Our target is a gamma-butyrobetaine hydroxylase-like N-terminal domain-containing protein from Pseudomonadota: MKIPVDIALHKKSRELELVYEDGPVRLSFEYLRVLSPSAEVQGHSPDEAVLQVGKRLVDITGVQVVGNYAIQFTFSDGHDSGIYSWDYLEKLVNERDVLWQQYLDDLAKNGASREPNDPANKPFEEKAAKLKPAHHCSHS

We start from this 86-residue minibinder: SEEYLPQQYAIQIIEEYLEKMKKNGGEVEFIAQLMRIVKLMIKRAHKNFEKVKDKELRRTFRKEIKQLKKLYKRLKKLYKKEKAKQ

The two are predicted to dock like this:
Amino acid sequence: MKIPVDIALHKKSRELELVYEDGPVRLSFEYLRVLSPSAEVQGHSPDEAVLQVGKRLVDITGVQVVGNYAIQFTFSDGHDSGIYSWDYLEKLVNERDVLWQQYLDDLAKNGASREPNDPANKPFEEKAAKLKPAHHCSHS
Amino acid sequence: SEEYLPQQYAIQIIEEYLEKMKKNGGEVEFIAQLMRIVKLMIKRAHKNFEKVKDKELRRTFRKEIKQLKKLYKRLKKLYKKEKAKQ
Repeated sequence: MKIPVDIALHKKSRELELVYEDGPVRLSFEYLRVLSPSAEVQGHSPDEAVLQVGKRLVDITGVQVVGNYAIQFTFSDGHDSGIYSWDYLEKLVNERDVLWQQYLDDLAKNGASREPNDPANKPFEEKAAKLKPAHHCSHS
Repeated sequence: SEEYLPQQYAIQIIEEYLEKMKKNGGEVEFIAQLMRIVKLMIKRAHKNFEKVKDKELRRTFRKEIKQLKKLYKRLKKLYKKEKAKQ
């Protein structure tokens, strides 16, 4: 069994802390955001994933436990449709270096960046905006 | 600078494992692991209680510490019972 025994948000460093029996681990808010398990990010199959851009400074403004087996984040860009199971969080911890590098490679391949307000990100931001559910509009 | 979540989700999961093991037997090493996890949860809950100012959240942590101490005793009883079978 691998569940976190304590969960903390570190707002200055923009990191989620997950405390396990064998020690604490930190995942950046950006990493959590760009690998959100939401259909808006992952699509309905692996080849339908939507590249997330301009998220370097994203914040988490809300956290709640869903059932006993997952957490939901509200991100500062309005994204709140991802449900992170304990198993998915464990995957994100264990595969962090590979998944993060794949994300950086995908950005470079597409000429996009992590930077907010980068003009090169516009096509990807417009694509993401079309996929949002109507009643989950961004909060500002 | 930090926001901490209550531990009720983990307490519930451990209680479910305990009830299953009371009915079906349990592995001594797994029970010992759960006991270590509960001790860590108590330690973390005390730290969170000391850092948190919100009265309702402080009540939640205090209640969880009581639940965890009871849960530890129940796990220890089961541990001794299962250990004696070896």

Let's look at the site. A short binder strand pairs with the target's backbone from Ile7 to Lys11. The binder's first helix lies against target Ile3, Pro4, Ile7, Val65, Asn68, Tyr69 and Trp86, while its second covers target Val5 and reaches the acidic Asp6 and Glu21. Every structure and effect here comes from a computer model's assessment of the interface, not from measurement.

## Variant 1

We begin with Gln12Asn, where the glutamine only grazes target Asn68. This variant's predicted binding outperforms the starting design. The asparagine rests against target Asn68 and hydrogen-bonds to it, probably because the shorter side chain positions its amide better. This becomes our running best.

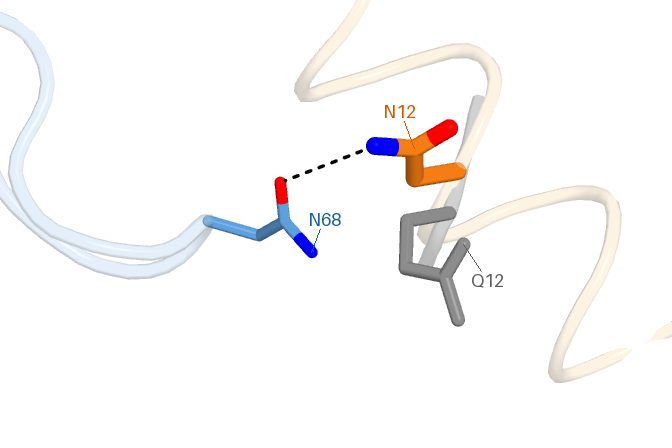
Gln12Asn beside target Asn68, with the old side chain gray, the new one orange and the target blue. The close-ups each come from a single predicted structure, whose polar contacts are dashed; the discussion ignores those that don't recur across predictions.

## Variant 2

Glu2Gln and Glu3Leu change strand residues touching target His10 and Leu9, while Ile13Phe replaces a contact with target Ile3 and Asn68. Together they are expected to weaken the complex greatly. Phe13 reaches target Met1, but both it and binder Tyr9 lose target Asn68. The ring may be too bulky, though the strand changes could contribute.

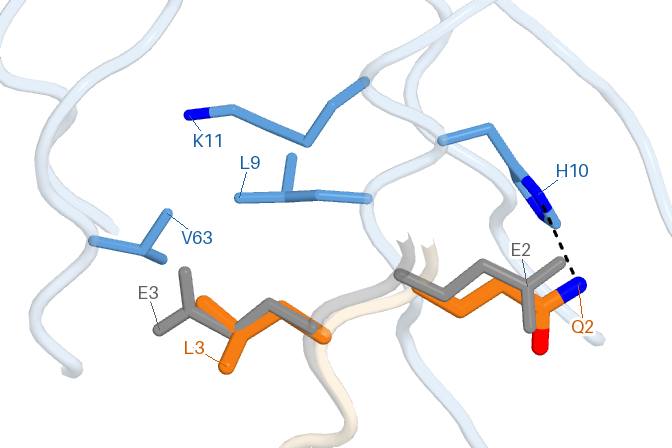
Glu3Leu and Glu2Gln with target Leu9, His10, Lys11 and Val63.

## Variant 3

Asn12Gln and Ile13His alter two neighbors of target Asn68. Introduced together, they give a severely compromised predicted affinity. The hydrogen bond to target Asn68 disappears, and His13 shifts toward target Met1. Undoing our first change probably explains part of the loss.

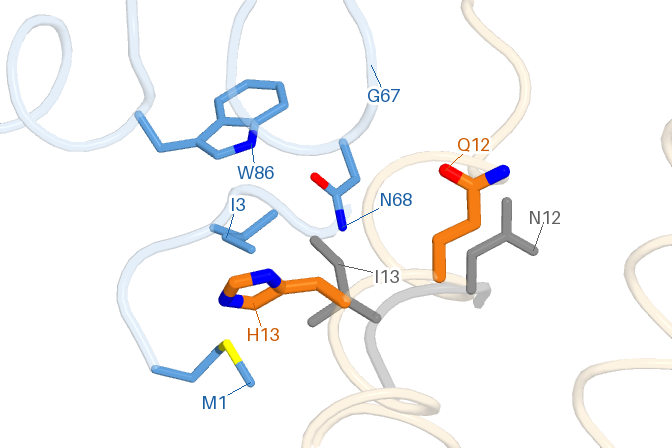
Ile13His and Asn12Gln with target Met1, Ile3 and Asn68.

## Variant 4

Glu3Val and Leu5Val alter the strand along target Leu9, Ile7 and Val63, while Phe49Leu changes a residue without lasting target contact. In the model, this variant outperforms the running best. The valines keep those neighbors, although a backbone hydrogen bond to target Ile7 drops out. Valine's preference for strands may help, but no change is isolated. We carry all three forward.

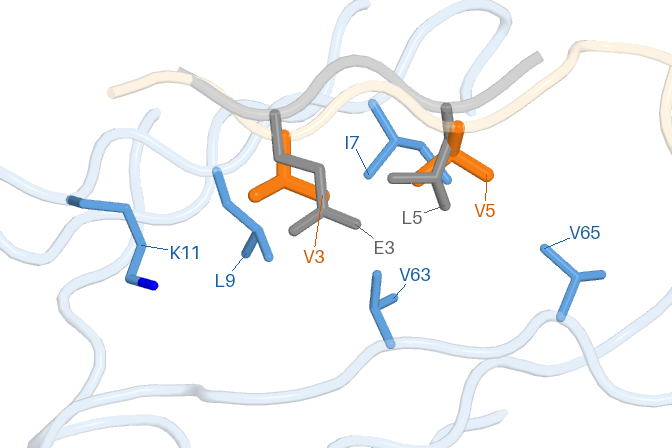
Leu5Val and Glu3Val with target Ile7, Leu9 and Val63.

## Variant 5

Val5Ile, beside target Ile7 and Val63, comes with Tyr9Trp. The tyrosine nestles among target Pro4, Ile7, Val65, Asn68 and Trp86, hydrogen-bonding to the proline's backbone. The pair is expected to weaken the complex. Trp9 keeps the neighbors but loses the bond, and contacts with target Ile3 and Glu21 fall away, suggesting that added bulk displaces the helices.

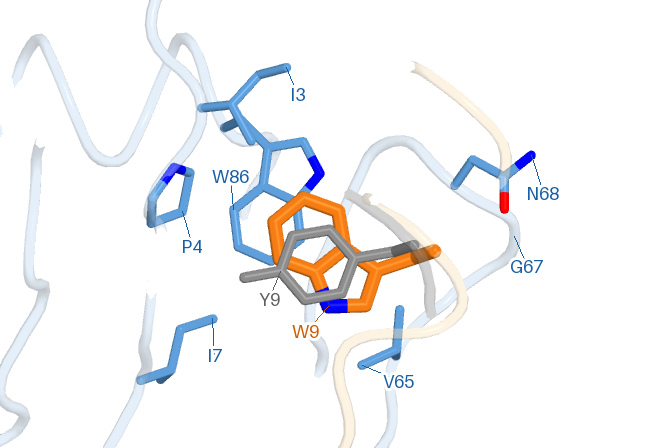
Tyr9Trp among target Pro4, Ile7, Val65, Asn68 and Trp86.

## Variant 6

Gln7Leu replaces a hydrogen-bond partner of target Val5's backbone. Ile13Leu and Tyr17Glu alter contacts with target Ile3, Asn68, Tyr69 and Met1. Computed affinity is compromised. Leu7 makes only nonpolar contacts, Leu13 moves to target Trp86, and binder Tyr9 loses its hydrogen bond, so the first helix may sit differently.

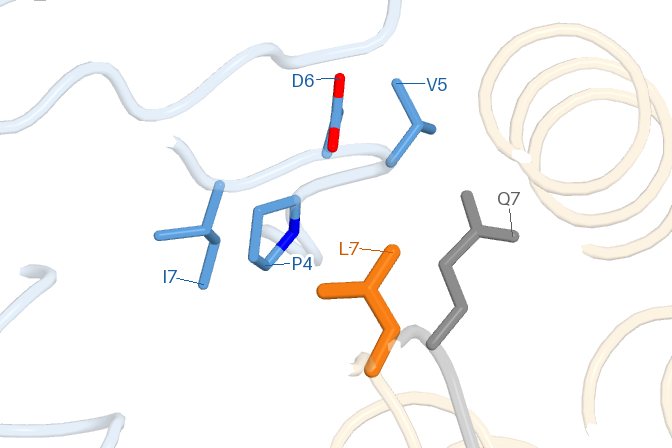
Gln7Leu with target Pro4, Val5, Asp6 and Ile7.

## Variant 7

Glu2Ser, Tyr9Asn and Leu40Val shorten side chains that meet target His10, the Trp86 pocket and Val5, respectively. Predicted binding falls far below the running best. The model cannot place this binder reliably, so we have no contacts to read, though losing the pocket's aromatic ring is a plausible cause.

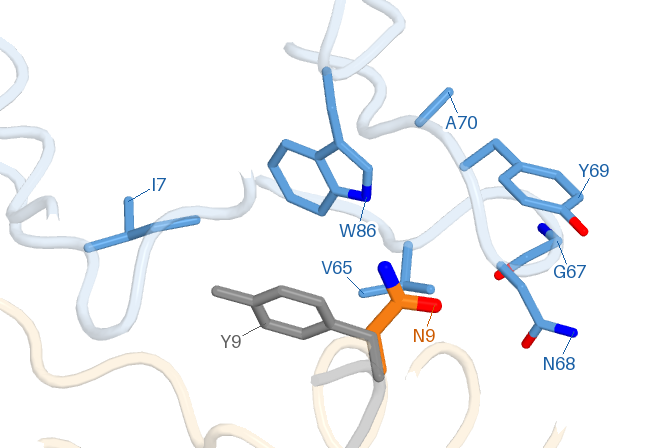
Tyr9Asn with target Ile7, Val65, Asn68 and Trp86.

## Variant 8

Tyr9Trp returns to that pocket, now with Ile37Met, where isoleucine touches target Val5 and Glu21. The complex's strength is expected to stay about the same. This time Trp9 keeps the bond to target Pro4, and Met37 adds target Ile3, but binder Gln7 loses its hydrogen bond. Gains and losses may cancel, and we keep neither change.

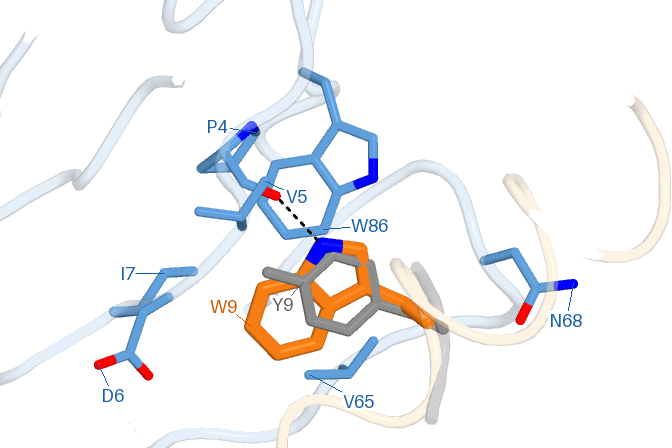
Tyr9Trp with target Pro4, Asp6, Ile7 and Trp86.

## Variant 9

Arg36Val replaces a salt bridge to target Glu21, while Ile37Val and Leu40Phe alter residues covering target Val5 and Glu21. The trio gives a reduced predicted affinity. Val36 has no lasting contact, Val37 loses target Val5, and Phe40 trades target Glu21 for Val19. A looser hold on that glutamate is a likely cost.

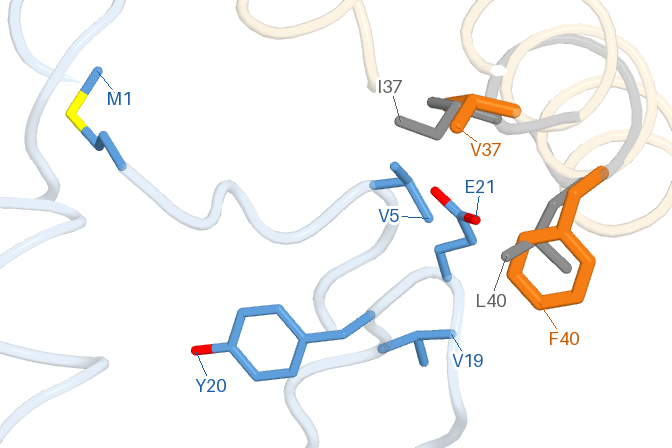
Leu40Phe and Ile37Val with target Val5, Val19 and Glu21.

## Variant 10

Gln7Asn shortens the side chain bonded to target Val5's backbone. The variant's modelled binding underperforms the running best. Asn7 bonds to target Pro4 instead, while binder Tyr9 loses its own bond there and its contacts with target Ile7 and Val65. The shorter amide seems to compete with the tyrosine.

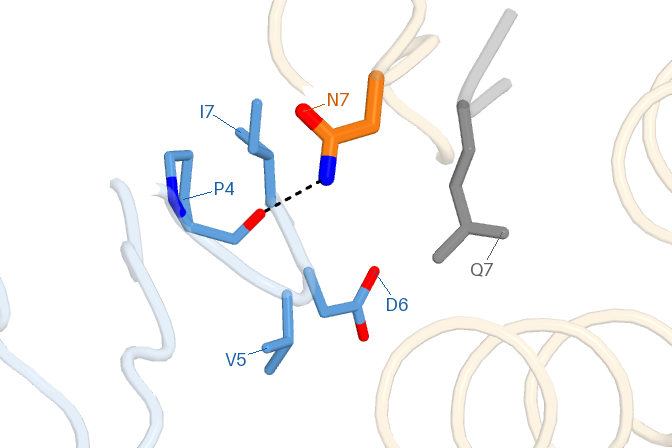
Gln7Asn with target Pro4, Val5, Asp6 and Ile7.

## Variant 11

Ser1Lys changes the binder's first residue, which pairs with target Lys11 through the backbone. It is expected to leave the complex essentially unchanged. Lysine makes the same bond, presumably because the side chain takes no part in it. Serine stays.

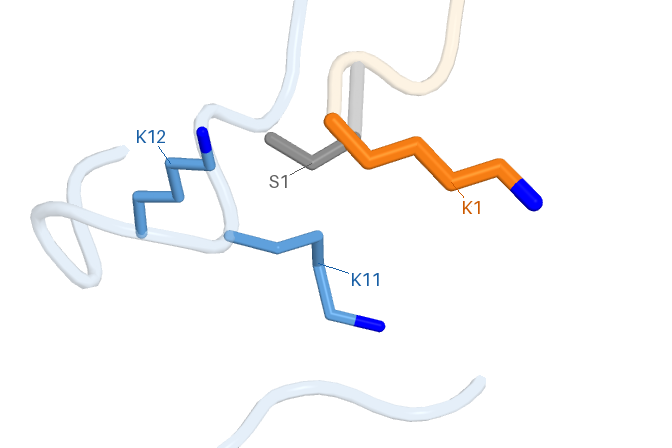
Ser1Lys beside target Lys11 and Lys12.

## Variant 12

Ala10Glu enlarges a residue that just brushes target Pro4, and Phe30Leu changes one with no stable contact. Predicted affinity is badly compromised. Leu30 reaches target Met1, Glu10 pushes among target Ile3, Pro4, Ile7 and Trp86, and hydrogen bonds to target Pro4, His10 and Asn68 vanish. Burying a charge in nonpolar surroundings is the likelier problem.

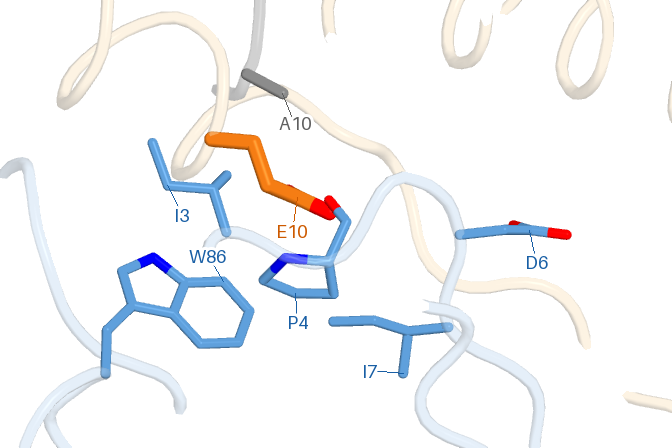
Ala10Glu among target Ile3, Pro4, Ile7 and Trp86.

## Variant 13

Phe30Asn revisits that noncontacting position, alongside Met41Arg, where methionine rests on target Val5. Computed binding trails the running best by a wide margin. Arg41 keeps that contact and bonds to target Pro4's backbone, but binder Ser1 and Gln7 lose their hydrogen bonds. Both changes replace nonpolar side chains with polar ones, which may disturb the packing.

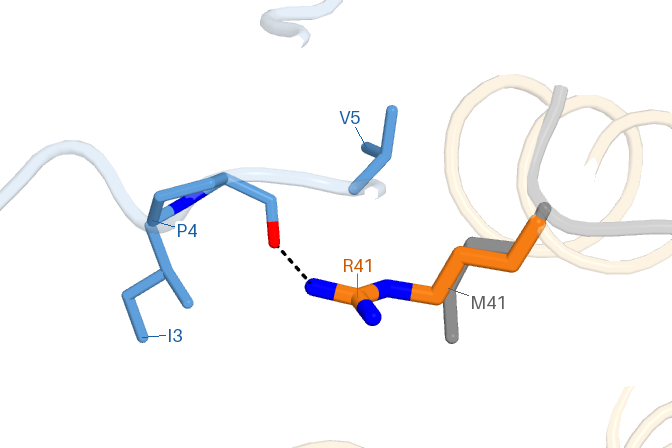
Met41Arg with target Ile3, Pro4 and Val5.

## Variant 14

Leu40Lys puts a charge where leucine lies against target Val5 and Glu21. This is expected to weaken the complex. Notice that lysine keeps both contacts and adds hydrogen bonds to the backbone of target Tyr20 and Glu21. Those bonds may not repay the cost of stripping water from its charge.

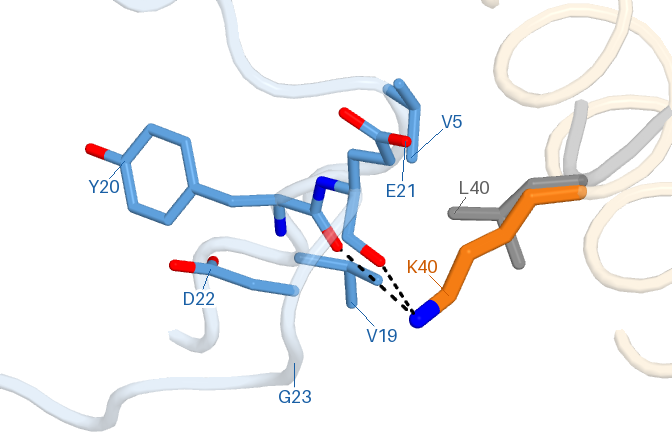
Leu40Lys with target Val5, Tyr20 and Glu21.

## Variant 15

Ile13Val trims the residue touching target Ile3, Asn68 and Tyr69. Introduced into the binder, it gives a predicted affinity that is conserved. Valine still meets target Ile3 and Tyr69, so a smaller side chain with the same branching seems sufficient. We stay with isoleucine.

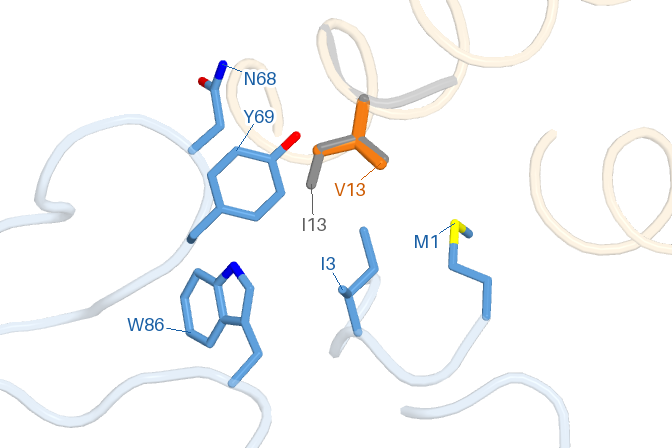
Ile13Val with target Ile3, Asn68 and Tyr69.

## Variant 16

Val3Gln, Tyr9Phe and Ile13His alter residues at target Leu9, Pro4 and Ile3, respectively. This variant's predicted binding greatly underperforms the running best. Gln3 keeps the strand pairing, but Phe9, lacking a hydroxyl, leaves target Pro4 for Ile71 and Leu89, while His13 bonds to target Trp86. Together these shifts suggest a displaced first helix.

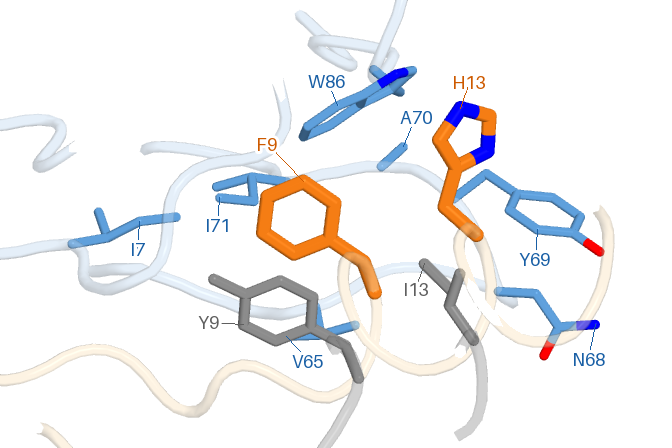
Tyr9Phe and Ile13His with target Ile7, Tyr69, Ile71 and Trp86.

## Variant 17

Phe30Trp, at the noncontacting position, joins Ile37Met, over target Val5 and Glu21. The pair is expected to strengthen the complex. Met37 adds target Ile3, binder Gln7 bonds to target Asp6, and binder Val3 meets target Lys11. Methionine's reach may help, but it is never tested alone, and contacts reveal no role for Trp30. We keep both.

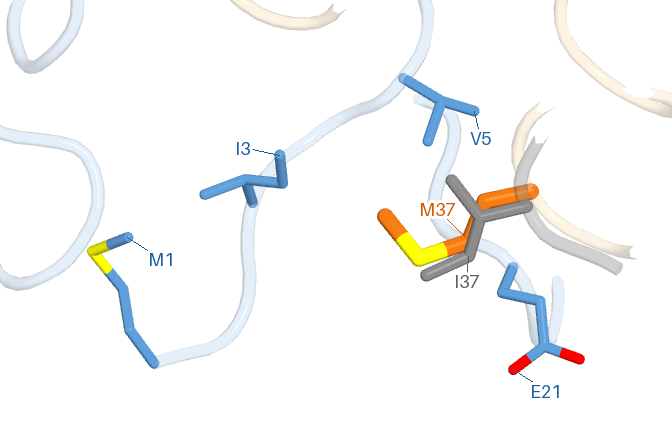
Ile37Met with target Met1, Ile3, Val5 and Glu21.

## Variant 18

Glu2Arg and Asn48Arg replace hydrogen-bond partners of target His10 and Asp6, while Leu40Ser shrinks a residue covering target Val5. Modelled affinity is sharply reduced. Arg48 forms a salt bridge with target Asp6, but Arg2 loses its bond and approaches target Arg26, and Ser40 scarcely reaches target Val5. Repulsion and lost packing probably outweigh the new bridge.

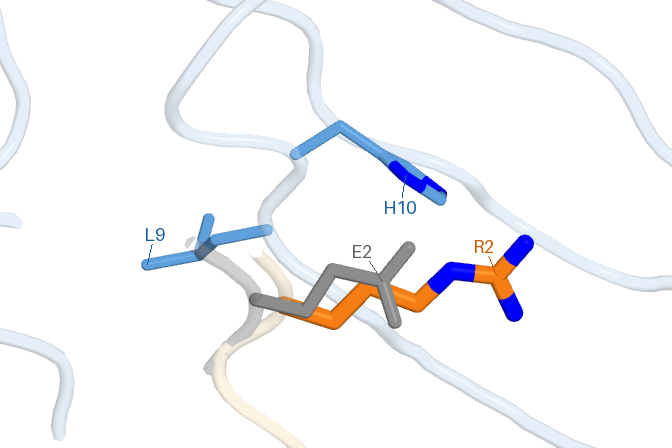
Glu2Arg beside target Leu9 and His10.

## What this target wants

The overall best is variant 17, predicted to bind far better than the start: SEVYVPQQYAINIIEEYLEKMKKNGGEVEWIAQLMRMVKLMIKRAHKNLEKVKDKELRRTFRKEIKQLKKLYKRLKKLYKKEKAKQ

It carries Glu3Val, Leu5Val, Gln12Asn, Phe30Trp, Ile37Met and Phe49Leu.

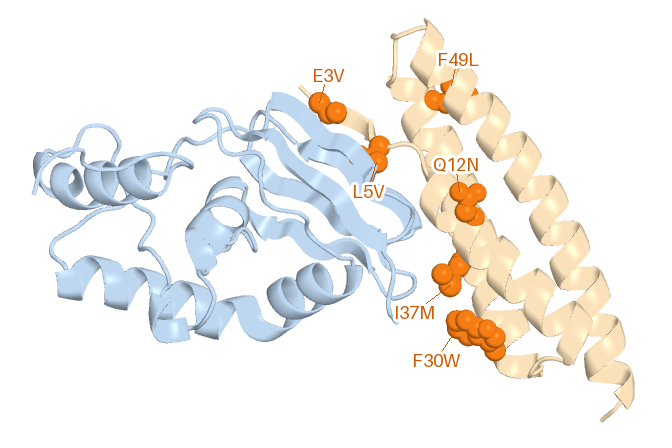
The final complex, with the target pale blue, the binder pale orange and side chains that differ from the start as orange spheres.

So what do the predictions favor? They favor a binder strand paired along target Ile7 to Lys11, with valines at binder positions 3 and 5. On the first helix, position 9 suits an aromatic ring that can also hydrogen-bond to target Pro4. Amide length matters, with glutamine preferred at 7 and asparagine at 12, while 13 accepts isoleucine or valine.

On the second helix, they favor nonpolar side chains at 37, 40 and 41 over target Val5, flanked by binder Arg36 and Arg44 pairing with target Glu21 and Asp6.

They argue against lysine at binder position 40. Less directly, because these changes come in groups, they also discourage charges at 10 and 41, rings at 13, a small residue at 9 and arginine at 2. In these models, an extra hydrogen bond is no guarantee of improvement when it brings a charge onto the target's nonpolar surface.